Q: The target is a bacterial DUF2283 domain-containing protein, with this sequence: MKFTYDPEADAAYFRLSKTRPQAAVEVREGVILHVTEHDKIVGIEILDAKSRLPIPALMKSPVADGAHSH

The starting minibinder is: SKRVEEFRKRAEEKLSKRGIFIKDVFKDPEDEEIFIEIMSELYQKGKEEPISPYALARKVRKYLRKAIPSLSDSILDRAQEVAKIALSLLQ

A: All structures and binding outcomes here are computed predictions, not measurements.

Q: What does changing the binder's alanine 55 to valine do?

A: Ala55, in helix 3, has no assignable contacts, since the starting design cannot be placed reliably on the target. Predicted binding is about the same, and the placement stays uncertain. The starting sequence remains the working design.

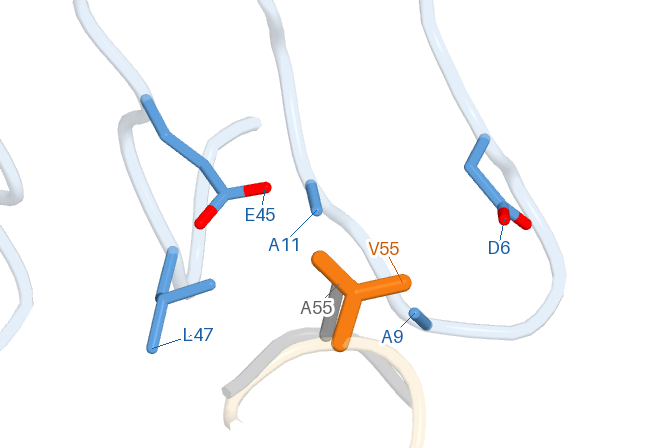
Alanine 55 to valine, with the old side chain gray, the new one orange, and target Asp6, Ala9, Ala11, Glu45 and Leu47 blue. Each close-up shows one of several predicted models, with close polar atoms joined by dashes; the text counts only contacts that most of the models share.

Q: What about arginine 18, aspartate 73 and serine 74, all to glutamate?

A: Arg18 is in helix 1 and the others in helix 4, with no known partners. The added negative charge is predicted to be tolerated, but brings no gain or settled pose and is dropped.

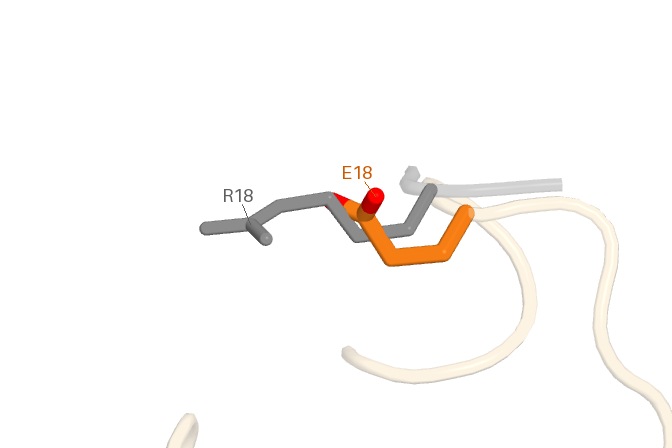
Arginine 18 to glutamate, with no target residue close enough to draw.

Q: And glutamate 6 to lysine, proline 29 to lysine and arginine 78 to glutamine?

A: These lie in helices 1, 2 and 4, their contacts unknown. Expected affinity hardly moves. Shifting the charge the other way also leaves the docking unresolved, and the working design stands.

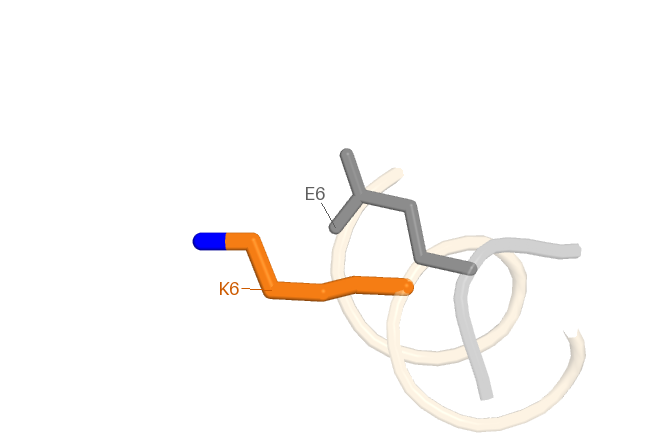
Glutamate 6 to lysine, with no target residue nearby.

Q: How does glutamate 12 to aspartate fare?

A: Glu12, in helix 1, has no defined partner. The mutant is predicted to bind about as well, still without a dependable pose, so the shorter acid is not kept.

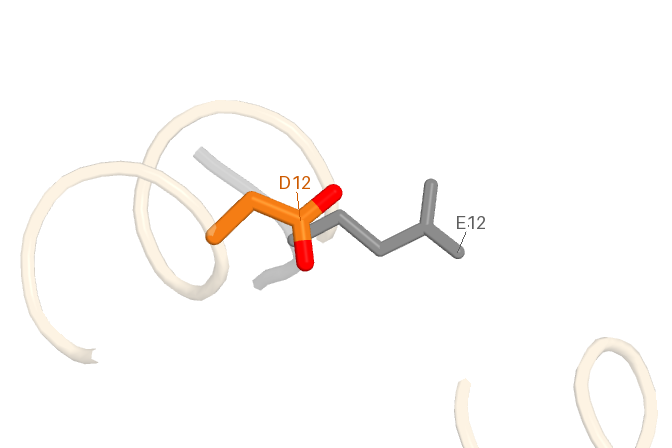
Glutamate 12 to aspartate, with no target residue in range.

Q: What happens with lysine 59 to arginine?

A: Lys59 is in helix 3, its contacts undetermined. Predicted binding is weaker, so lysine stays. The charge is conserved, and without a reliable pose the cause is unclear.

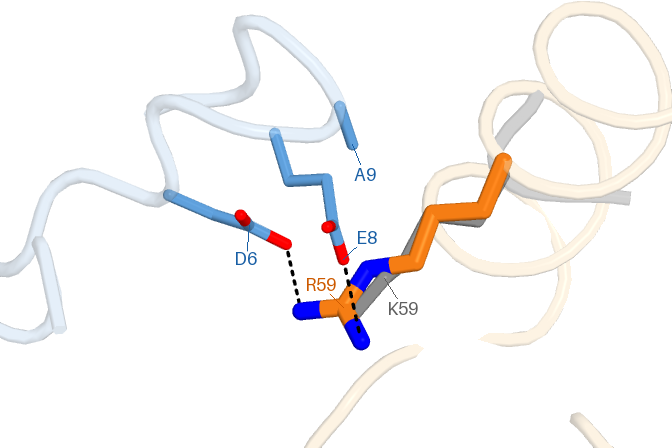
Lysine 59 to arginine, beside target Asp6, Glu8 and Ala9.

Q: And arginine 58 to tyrosine?

A: Arg58, also in helix 3, likewise has no assignable partner. The substitution is predicted to be damaging and is discarded. It trades a positive charge for an aromatic ring, but no trustworthy contacts explain the loss.

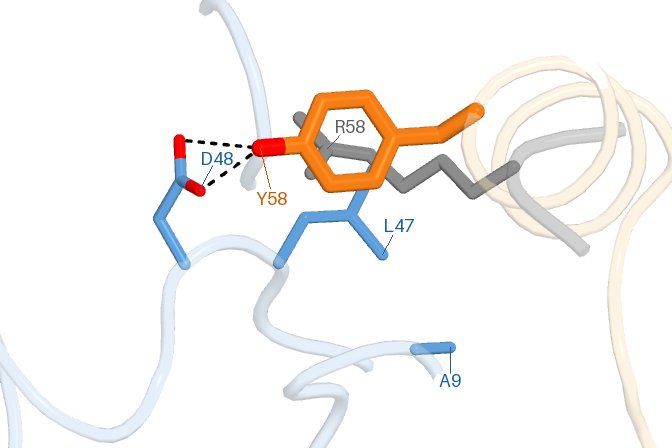
Arginine 58 to tyrosine, beside target Ala9, Leu47 and Asp48.

Q: What about tyrosine 63 to arginine?

A: Tyr63 sits further along helix 3, with no established contacts. This mutant is predicted to bind far better and becomes the working design. The binder now takes a well-defined pose, with Arg63 lying against target Glu8 and forming a salt bridge to it. A long, positive side chain probably helps anchor the helix on this acidic target loop.

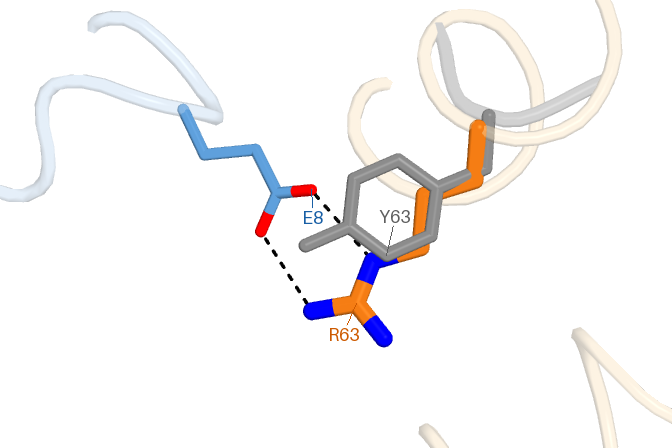
Tyrosine 63 to arginine, with target Glu8.

Q: From there, what does lysine 47 to glycine do?

A: Lys47, in helix 2, makes a backbone hydrogen bond to target Arg20. The change is expected to reduce affinity sharply and is rejected. Gly47 holds no lasting contact; its flexibility may loosen the helix that positions this backbone.

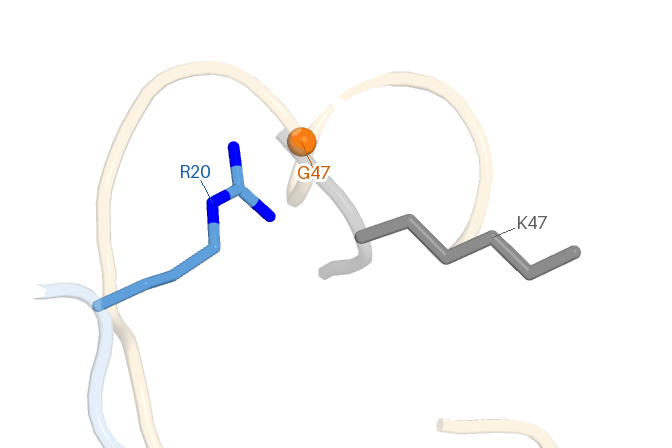
Lysine 47 to glycine, with target Arg20.

Q: What if lysine 47 to valine comes with proline 50 to serine and lysine 62 to methionine?

A: Lys47 bonds to target Arg20, the loop residue Pro50 rests on target Tyr13 and Pro21, and Lys62 in helix 3 leans on target Glu8. Predicted binding is weaker, so none is kept. The pose shifts, Val47 and Ser50 lack stable contacts, Met62 only grazes Glu8, and binder Ser52 loses its backbone hydrogen bond to target Glu45. The lost contacts plausibly matter, but no single substitution can be blamed.

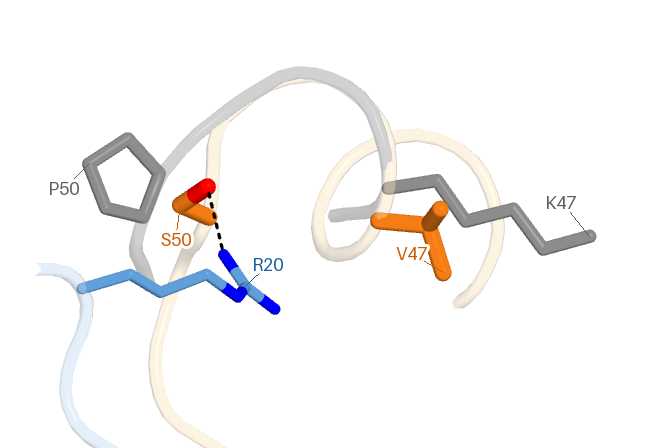
Proline 50 to serine and lysine 47 to valine near target Arg20, with the old binder laid onto the new pose.

Q: And proline 50 to phenylalanine, alone?

A: Pro50 again starts against target Tyr13 and Pro21. The substitution is predicted to be advantageous and joins the working design. Phe50 contacts target Pro21 and His34, and binder Tyr54 gains packing with target Ala24, although the Ser52 backbone bond goes. The large ring probably covers this patch more fully.

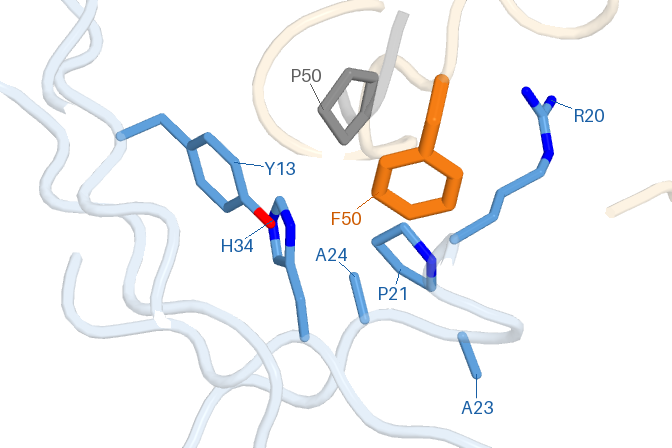
Proline 50 to phenylalanine, among target Tyr13, Arg20, Pro21, Ala24 and His34.

Q: What of glycine 46 to serine, arginine 61 to lysine and arginine 65 to serine?

A: Gly46, in helix 2, just brushes target Arg20, while both helix 3 arginines lack persistent contacts. Together the changes are expected to enhance affinity, and all are carried forward. Ser46 makes a backbone hydrogen bond to Arg20, which binder Phe50 now also touches. Lys61 and Ser65 stay unengaged, and binder Lys62 loses a hydrogen bond to the target's Glu8 backbone. Replacing glycine may steady the helix, but the credit belongs to the group.

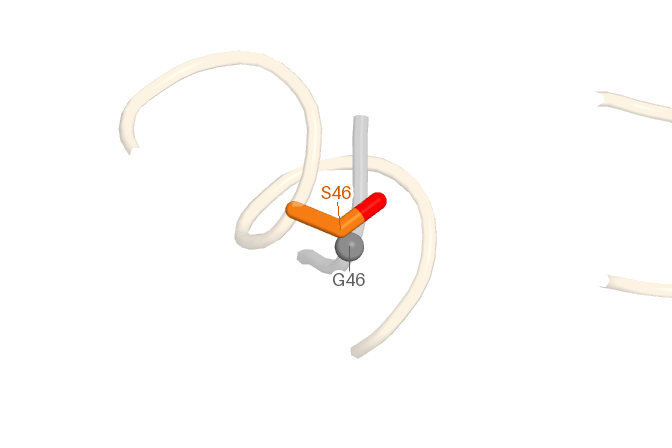
Glycine 46 to serine, with no target residue close enough to draw.

Q: How about serine 52 to aspartate, arginine 58 to valine and lysine 59 to isoleucine?

A: Ser52, in the loop, hydrogen-bonds to target Glu45. Arg58 lies against target Ala9 and Leu47, bonds to the Ala9 backbone and pairs with target Asp48. Lys59 forms salt bridges with target Asp6 and Glu8 and touches Ala9. The mutant is predicted to bind far worse and is dropped. No reliable pose survives, probably because positive charges vanish from an acidic surface while a negative one arrives near Glu45. The individual effects cannot be separated.

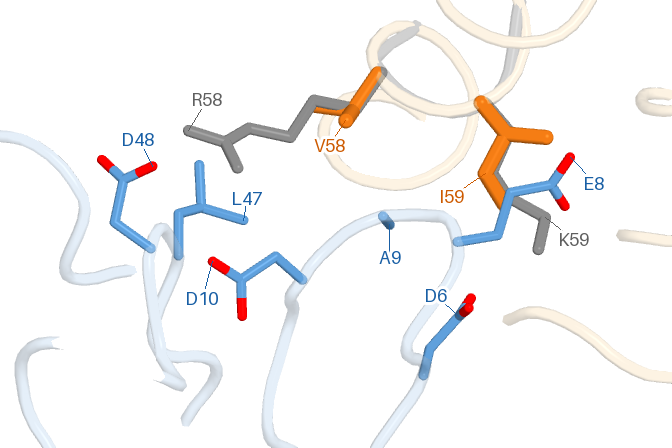
Arginine 58 to valine and lysine 59 to isoleucine, laid onto the earlier pose beside target Asp6, Glu8, Ala9, Leu47 and Asp48.

Q: What does phenylalanine 50 to isoleucine do?

A: Phe50 sits against target Arg20, Pro21 and His34. Predicted binding is weaker, so phenylalanine stays. Ile50 touches target Tyr13, Pro21 and His34, and binder Glu49 and Ser52 gain backbone hydrogen bonds to target Arg20 and Glu45. However, binder Tyr54 leaves target Ala24, and binder Arg58 loses its bond to target Ala9. The smaller, branched side chain seems to seat the binder less well.

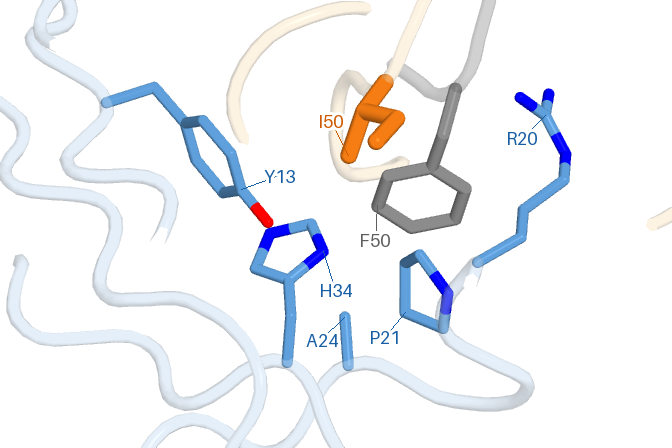
Phenylalanine 50 to isoleucine, among target Tyr13, Arg20, Pro21, Ala24 and His34.

Q: And phenylalanine 50 to proline, the original residue?

A: Phe50 starts with those same partners. The reversal is predicted to be severely damaging and is not kept. Pro50 returns to target Tyr13 and Pro21, while binder Ser52 touches target Ile32 and regains its backbone bond. The Tyr54 and Arg58 losses recur, and binder Ser46 also loses its bond to target Arg20. The ring therefore appears to support contacts well beyond its own.

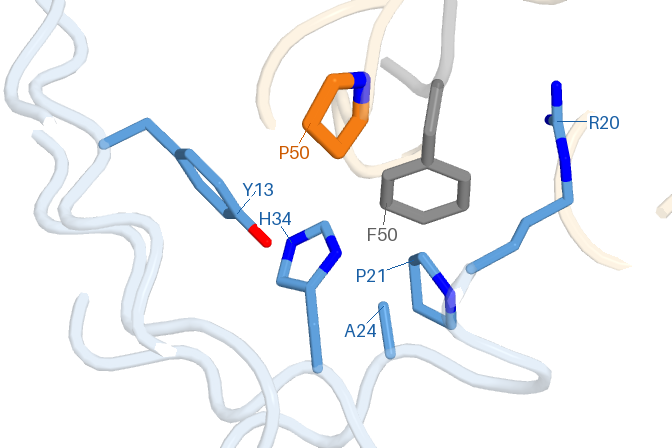
Phenylalanine 50 to proline, among target Tyr13, Arg20, Pro21, Ala24 and His34.

Q: What about tyrosine 54 to lysine?

A: Tyr54, in helix 3, lies over target Ala24, Glu26 and Ile32. Lysine is predicted to be tolerated without benefit, so tyrosine remains. Lys54 touches target Glu26 and Leu47 and forms salt bridges with target Glu26 and Glu29. Binder Phe50 gains target Ala23 and Ala24, and binder Ser52 reaches Ile32. These additions may offset the lost ring.

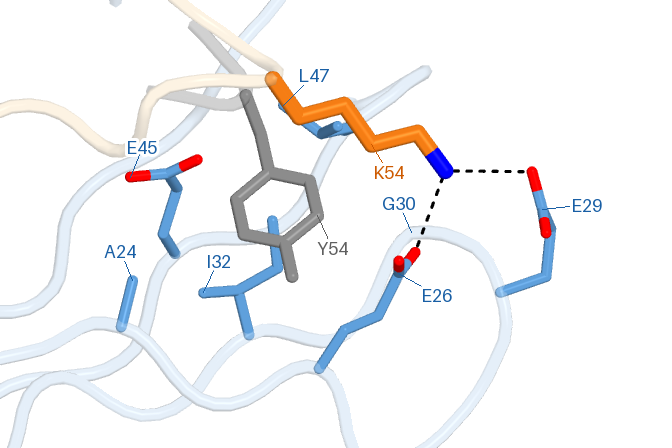
Tyrosine 54 to lysine, with target Ala24, Glu26, Glu29, Ile32 and Leu47.

Q: And arginine 63 to histidine?

A: Arg63 has its packing and salt bridge with target Glu8. The mutant is predicted to bind worse, so arginine is retained. His63 offers Glu8 only a hydrogen bond, probably because it is shorter and mostly uncharged.

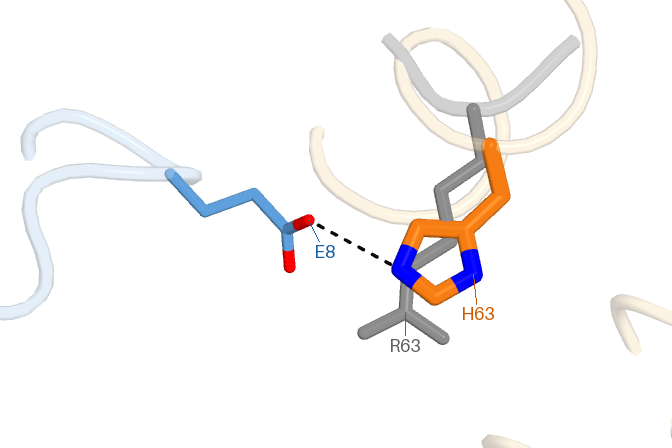
Arginine 63 to histidine, with target Glu8.

Q: Which design comes out best overall?

A: The one carrying Ser46, Phe50, Lys61, Arg63 and Ser65. It has a confidently modelled interface and is predicted to bind far better than the start: SKRVEEFRKRAEEKLSKRGIFIKDVFKDPEDEEIFIEIMSELYQKSKEEFISPYALARKVKKRLSKAIPSLSDSILDRAQEVAKIALSLLQ

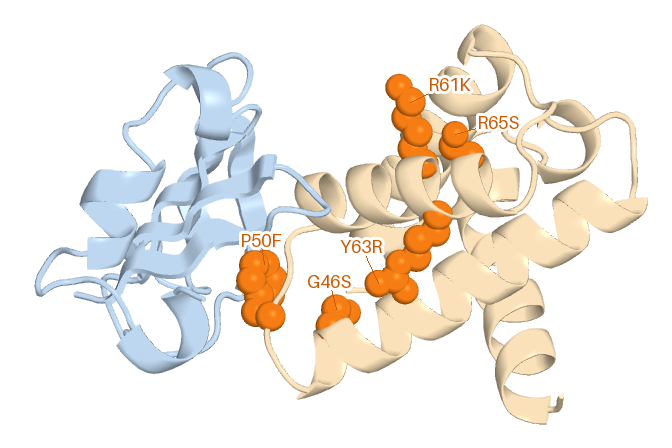
The final complex, with the target pale blue, the binder pale orange and the side chains that differ from the start as orange spheres.

Q: What does this target want from a binder?

A: The predictions favor a positive face on helix 3: Arg63, Lys62 and Lys59 around target Glu8, with Lys59 also reaching target Asp6 and Arg58 pairing with target Asp48. Arginine at 63 has the clearest support, outdoing tyrosine and histidine.

They also favor phenylalanine at binder position 50, against target Arg20, Pro21 and His34, flanked by the Ser46 backbone bond to Arg20 and a small polar Ser52 facing target Glu45. Binder position 54 accepts either tyrosine's packing or lysine's salt bridges.

They disfavor glycine at 47, proline or isoleucine at 50, and making 58 and 59 hydrophobic while putting an acid at 52.